# Shaping a minibinder to an aromatic surface on catalase

A protein surface that mixes aromatic rings with charged groups poses a double problem. A binder must shield the rings from water, yet leave each nearby charge either solvated or paired. The site considered here, on a target identified as catalase, sets tyrosine, phenylalanine and tryptophan among basic and acidic side chains.

The target sequence is: MSYQYDRYLAQHKSNVEAGFRWLQKNLPEITEGSGAEHNIVFAHDQSKTEPDEYGPYDIYFYGGNRSYGVVEDFRKAWLLHIHRNPHHWQYWVLINDDPEEGEIILEMPYCYILEMICDWWSFSWFKGNLLEIFSWYEERKSYIKLHPNTRRLVEDILGRIKNKLGEVIVNEINR

The starting minibinder, 64 residues long, is: MKKYTKEEALELIEKLKTGTEKEKINVLYVDVDIQDPPGDPSPPALKKDVKKGIKLLREQIAKQ

All structures and binding outcomes described here are computed predictions rather than measurements.

The binder meets the target with its second helix and the loop that follows. The helix lies along target R66, S67, Y68 and V71, while the loop reaches aromatic residues that include target Y60, F61, F74 and W78. Every change is made in the binder, and each variant is compared with the baseline, the best design up to that point.

## The second helix and its neighbors

The first variant changes K to L at position 22 and V to F at position 30, and is expected to reduce affinity sharply. In the baseline helix, K22 rests against target Y68 and V30 against target S67. The variant has no reliably predicted binding arrangement, so its contacts are unknown. A phenyl ring may be too large for the space beside S67, but the two changes cannot be separated.

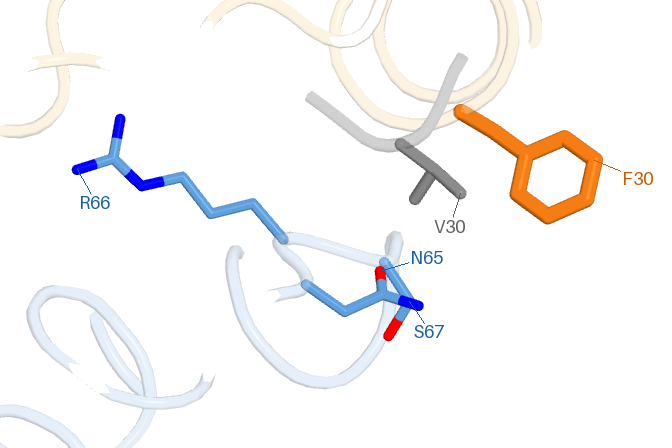
V to F at position 30 beside target N65, R66 and S67, with the old side chain gray, the new one orange and target residues blue. Dashes in these pictures mark polar contacts in a single prediction; only those that persist from model to model count as bonds in the text.

Next come I to L at position 25, N to L at 26 and Y to W at 29, for a large expected loss of affinity. Binder I25 normally lies against target Y68 and V71, N26 hydrogen bonds to the backbone of target Y68, and Y29 leans on target R66. The new complex is uncertain, but a leucine side chain cannot form that hydrogen bond, which is one plausible cost.

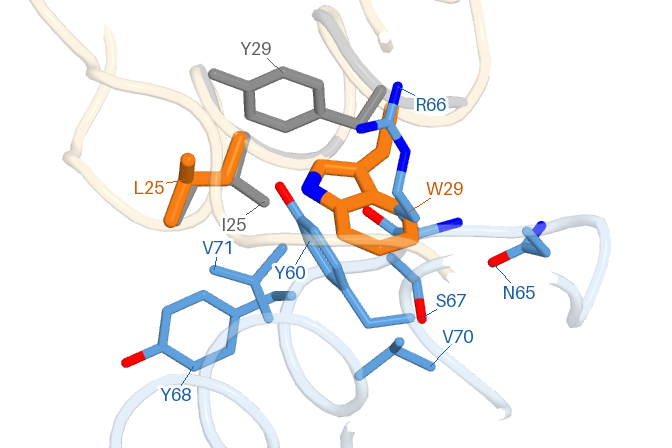
Y to W at position 29 and I to L at 25, overlaid on the baseline pose near target R66, Y68 and V71.

Pairing I to Y at position 25 with G to K at 39 is also predicted to weaken binding greatly. No dependable placement emerges. Tyrosine may crowd the spot where isoleucine meets target Y68 and V71. In the loop, G39 makes a backbone hydrogen bond to target Y8, and lysine may disfavor a conformation open to glycine.

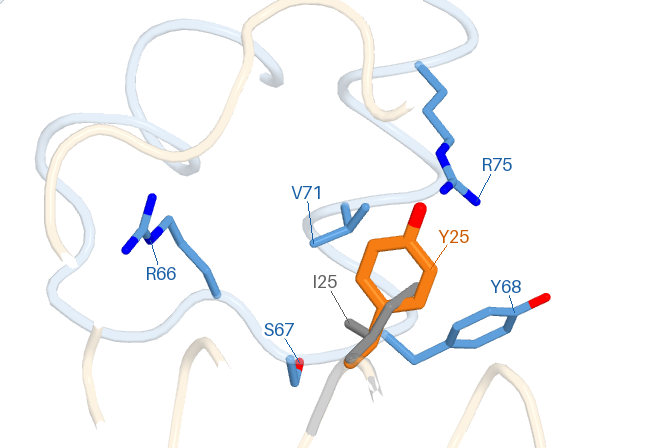
I to Y at position 25, overlaid on the baseline pose near target Y68 and V71.

With E to L at position 21 and I to F at 25, expected affinity falls steeply. Binder E21 sits near the like charge of target E72 but forms a salt bridge with target R75, so leucine removes an attraction along with a repulsion. Phenylalanine again puts a ring in place of a branched chain. Either could matter, since the variant's position on the target is unresolved.

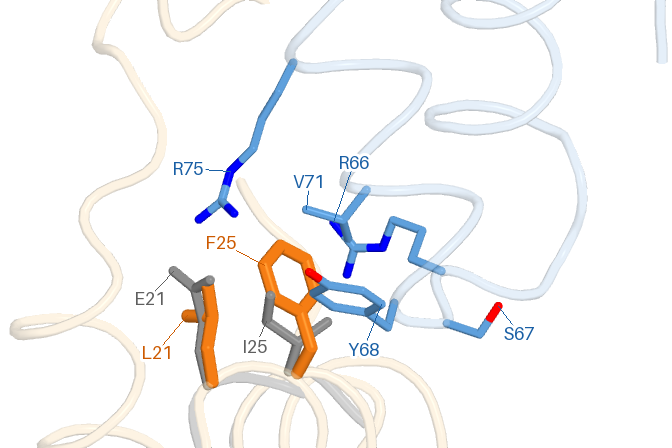
I to F at position 25 and E to L at 21, overlaid on the baseline pose near target Y68, V71 and R75.

A variant combining E to L at position 21, I to N at 25 and P to A at 44 is expected to reduce affinity severely. The baseline's P44, in the loop, nestles among target Y60, V71 and F74. Alanine offers less surface there, and asparagine makes position 25 polar. Lost hydrophobic contact is a reasonable inference, though there is no trustworthy complex to check it against.

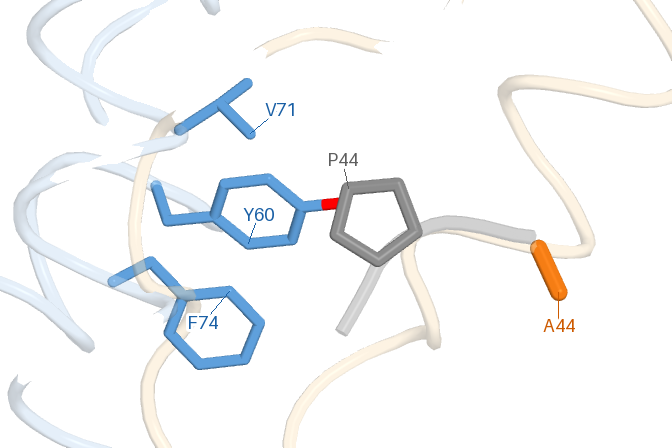
P to A at position 44, with target Y60, V71 and F74.

Changing K to Y at position 22 and N to L at 26 brings another large predicted drop. Both original residues engage target Y68, one by side-chain packing and the other by a hydrogen bond to its backbone. Neither variant carrying L26 can be placed with confidence, which suggests a need for polarity here, although each has other changes.

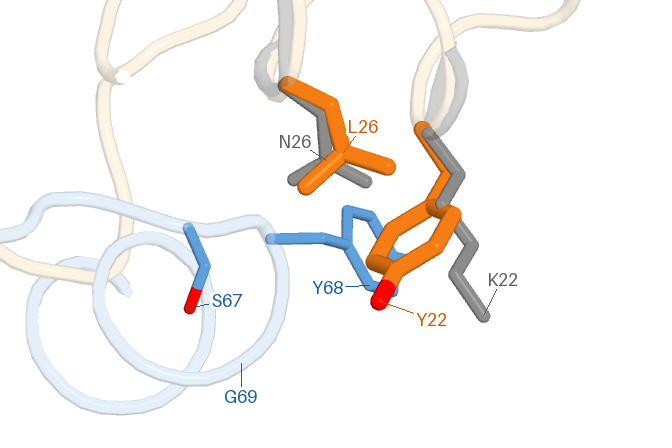
K to Y at position 22 and N to L at 26, overlaid on the baseline pose near target S67, Y68 and G69.

## The loop and the adjoining helices

Two loop changes, I to Y at position 34 and P to I at 44, are expected to lower affinity greatly. Binder I34 hydrogen bonds to target R66 through its backbone, which tyrosine could in principle also do. Replacing P44 removes a ring that both restrains the loop and fits against target Y60, V71 and F74. The bound geometry is uncertain, so the cause stays open.

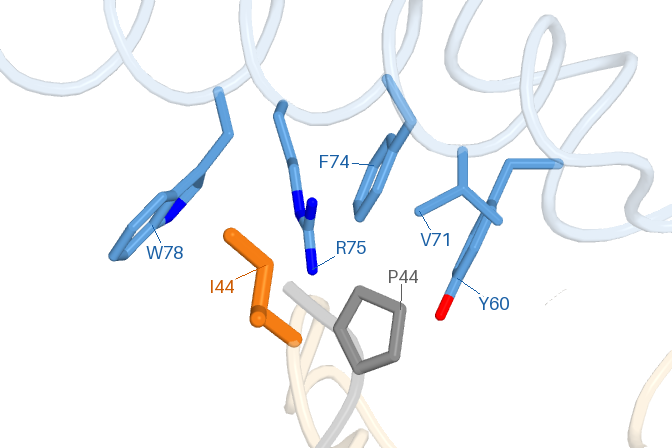
P to I at position 44, with target Y60, V71, F74, R75 and W78.

The combination of L to A at position 28 and Q to F at 35 is expected to enhance affinity. In the loop, Q35 only grazes target R66, whereas F35 lies against both F61 and R66 of the target. A phenyl ring suits this spot because it can meet another ring and the flat end of an arginine. Binder P38 also gains contact with target F61, while I34 loses its hydrogen bond to target R66.

Helix position 28 has no steady contact before or after, so F35 is the likelier contributor, though it is not tested alone. Both changes enter the baseline.

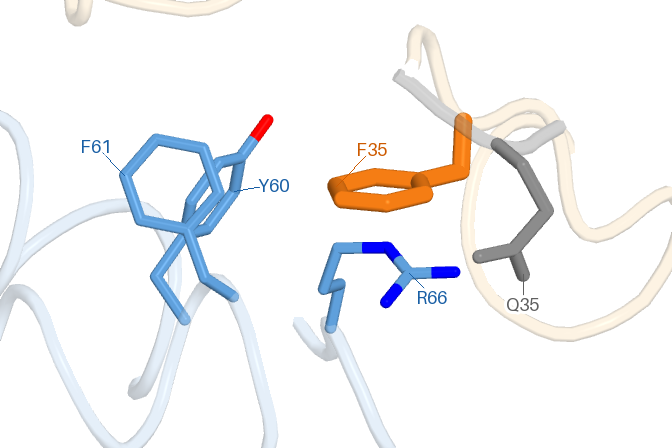
Q to F at position 35, with target Y60, F61 and R66.

On this new baseline, Y to F at position 29, P to L at 38 and L to F at 46 greatly reduce predicted affinity. Before the changes, Y29 contacts target R66, P38 contacts target Y8 and F61, and L46, in the third helix, just reaches target R75. The variant gives up a hydroxyl and a backbone restraint while adding bulk, and no reliable complex shows which matters.

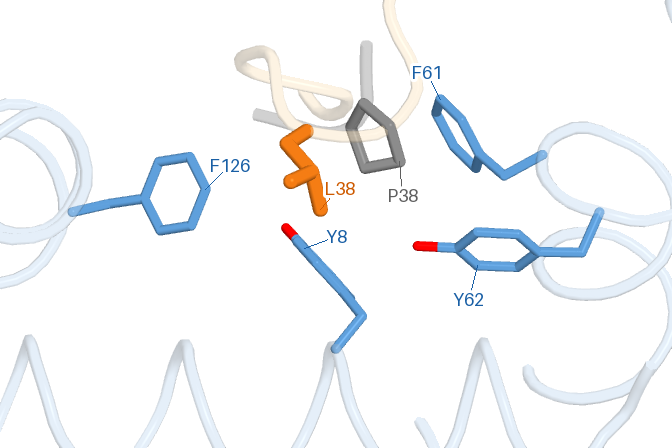
P to L at position 38, with target Y8, F61, Y62 and F126.

A variant with Y to P at position 29 and P to M at 41 is expected to bind far more weakly. Its placement is unresolved. Proline may distort the helix as well as remove the ring beside target R66. Methionine may loosen the loop where P41 now touches target F123 and makes a backbone hydrogen bond to target W78.

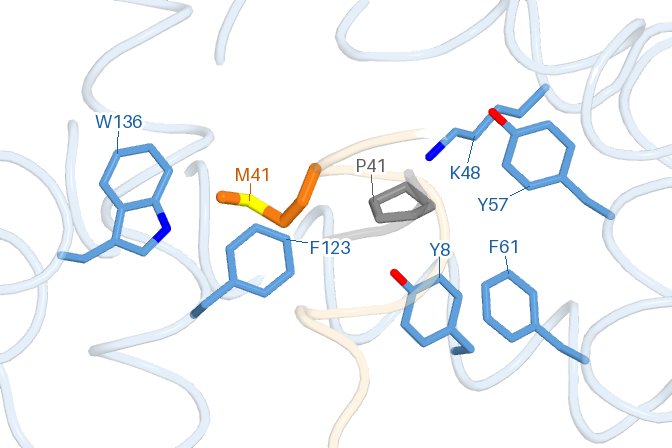
P to M at position 41, overlaid on the baseline pose near target Y57, F61 and F123.

## Charged and peripheral positions

Changing K to L at position 22 and D to N at 33 carries a heavy predicted cost in affinity. In the baseline, K22 lies against target Y68 and the loop's D33 forms a salt bridge with target R66. Both changes remove a charge, and asparagine cannot keep the ion pair. Without a credible bound structure, neither can be singled out.

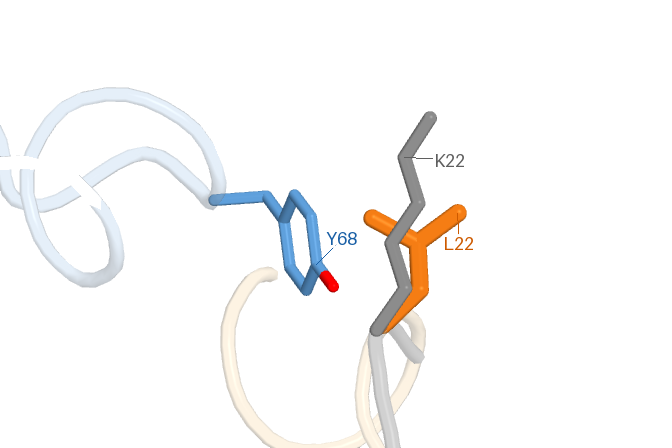
K to L at position 22, with target Y68.

For K to E at position 22 with P to A at 41, affinity is expected to stay about the same. E22 still rests on target Y68, suggesting that this contact does not need a positive charge. A41 only brushes target K48, Y57 and W78, in place of proline's contacts with target W78 and F123. The contacts do not explain why this costs so little. The baseline is retained.

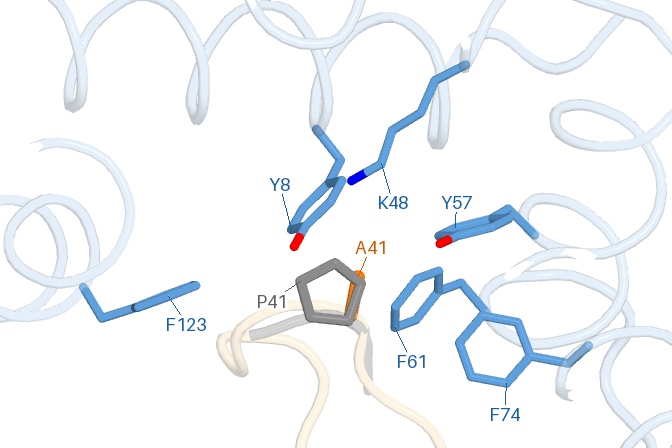
P to A at position 41, with target K48, Y57, F61 and F123.

Together, N to D at position 26, K to E at 47 and R to K at 58 are expected to enhance affinity. D26 keeps the hydrogen bond to the backbone of target Y68, and a carboxylate is generally a strong acceptor for a backbone NH. Positions 47 and 58, in the third helix, make no lasting target contact in either form.

Elsewhere, binder P43 gains contact with target F74 and R75, while D33 loses its salt bridge. The gain could reflect the hydrogen bond, a more negative binder or a reseated loop. All three changes are carried forward.

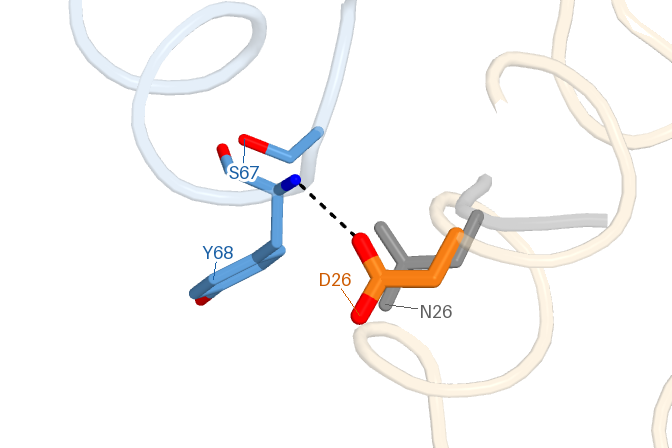
N to D at position 26, with target S67 and Y68.

With V to L at position 32 and A to N at 45, expected affinity rises, and the variant becomes the baseline. Neither position, the first in the second helix and the other in the loop, holds a steady target contact before or after. The salt bridge from binder D33 to target R66 returns, so the effect may be indirect, through the way the helix leads into the loop.

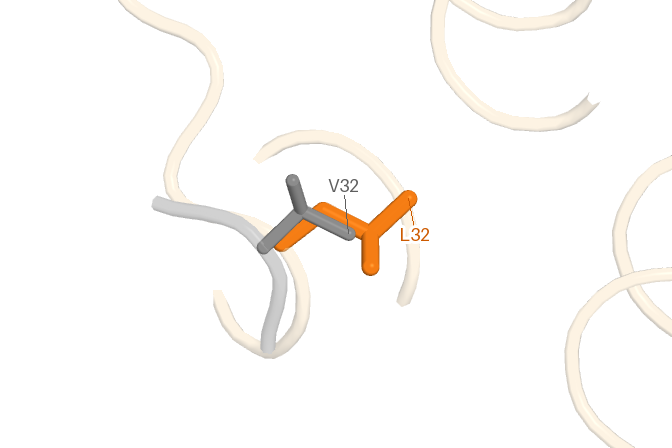
V to L at position 32, with no target residue close enough to be drawn.

## The loop against the aromatic rings

A variant with K to P at position 22, F to W at 35 and D to N at 40 is expected to reduce affinity. P22 still meets target Y68, and W35 contacts target Y60, F61 and R66, as F35 does in the current baseline. N40 removes a like charge near target D119 but keeps only a glancing contact with target F123.

Binder I34 regains its hydrogen bond to target R66, while E21 loses contact with target Y68. The weaker packing, or strain from proline in the helix, may outweigh the electrostatic relief.

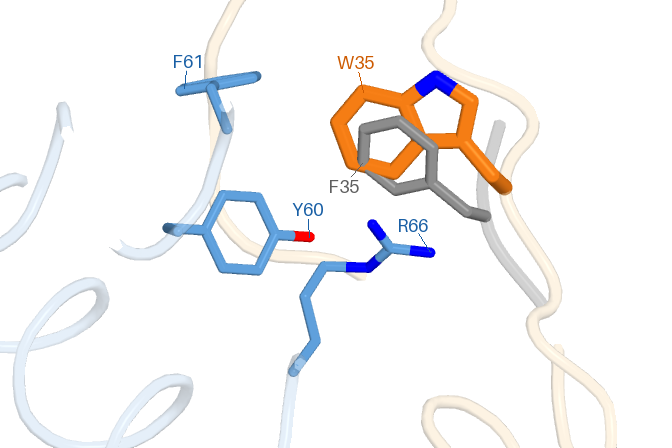
F to W at position 35, with target Y60, F61 and R66.

Changing P to A at position 38 and P to M at 43 cuts predicted affinity sharply. P38 has no steady contact in this baseline, and A38 only skims target K127. P43, however, fits against target F74, R75 and W78, and methionine loses F74. Binder D40 is no longer close to target D119, but this does not compensate. Losing two prolines probably leaves the loop less organized for binding.

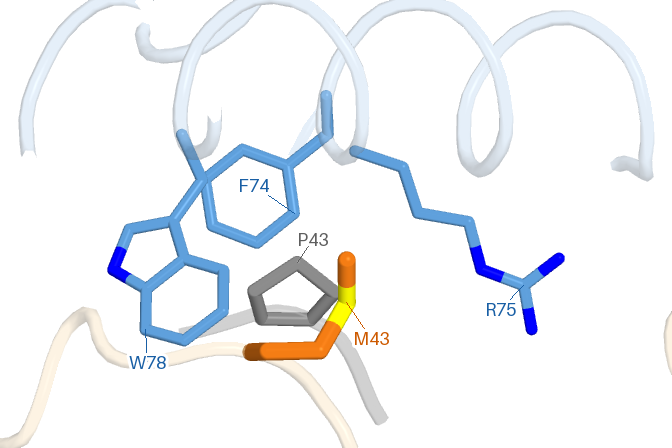
P to M at position 43, with target F74, R75 and W78.

The set of D to E at position 26, P to D at 43 and L to A at 46 is expected to reduce affinity greatly. No convincing complex is predicted. Aspartate might pair with target R75, but it would also bring a charge against the rings of target F74 and W78. The longer glutamate may misalign the hydrogen bond to target Y68, and alanine shortens a side chain that only just reaches target R75.

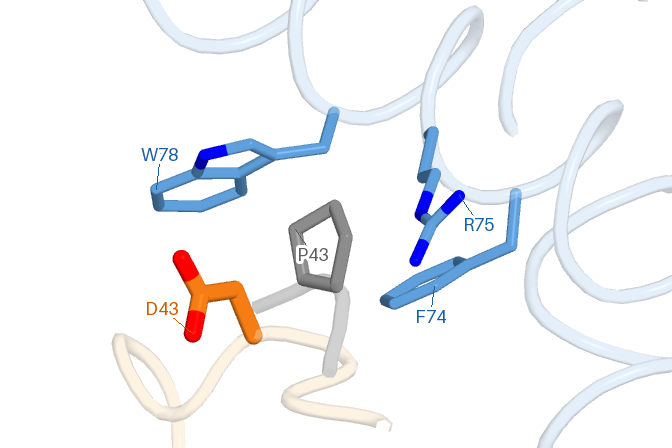
P to D at position 43, with target F74, R75 and W78.

Combining K to E at position 22, D to N at 26 and F to P at 35 gives much lower expected affinity. E22 and N26 preserve their contacts with target Y68, and both have been tolerated before. P35 loses target Y60 and F61 and scarcely reaches target R66, making it the likeliest cause. New contacts from binder V30 to target N65 and R66, and a restored hydrogen bond from I34 to target R66, do not make up the difference.

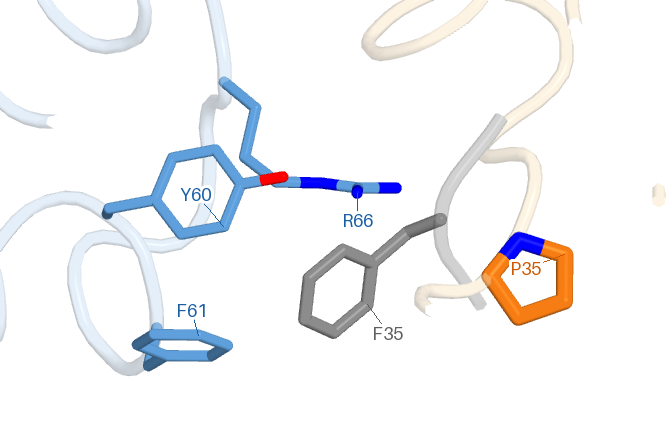
F to P at position 35, with target Y60, F61 and R66.

## What the site favors

The best design is the baseline established by V to L at position 32 and A to N at 45. It also carries A28, F35, D26, E47 and K58, and is predicted to bind far better than the starting design, with a confidently modelled interface.

Its sequence is: MKKYTKEEALELIEKLKTGTEKEKIDVAYVDLDIFDPPGDPSPPNLEKDVKKGIKLLKEQIAKQ

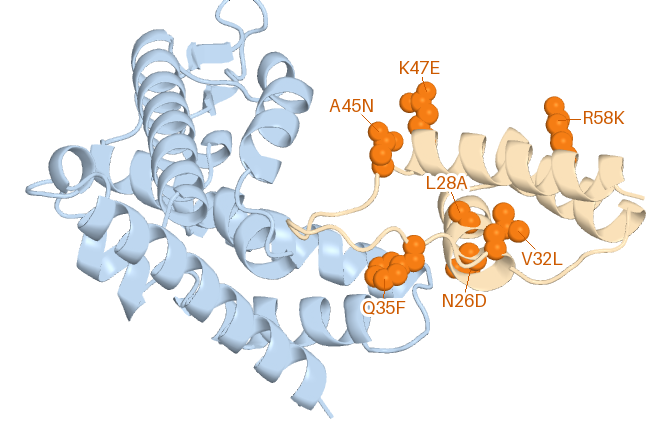
The whole final complex, with the target pale blue, the binder pale orange and side chains that differ from the start as orange spheres.

In the binder's helix, the predictions favor isoleucine at position 25 against target Y68 and V71, and a short hydrogen-bonding residue at 26, aspartate in the best design. Binder E21 pairs with target R75, Y29 and D33 engage target R66, and V30 meets target S67. Position 22 appears to accept a long side chain of either charge beside target Y68.

In the loop, they favor an aromatic ring at position 35, where phenylalanine meets target Y60, F61 and R66. They also favor proline at 43, against target F74, R75 and W78, and at 44, against target Y60. Binder D40, P41 and S42 extend the interface over target F123, F61 and W78, with position 41 apparently able to accept alanine.

The predictions disfavor making the helix face bulkier or greasier, removing the ring at position 35, and replacing the prolines at 43 and 44. Because every variant combines changes, these preferences are inferences from the overall pattern.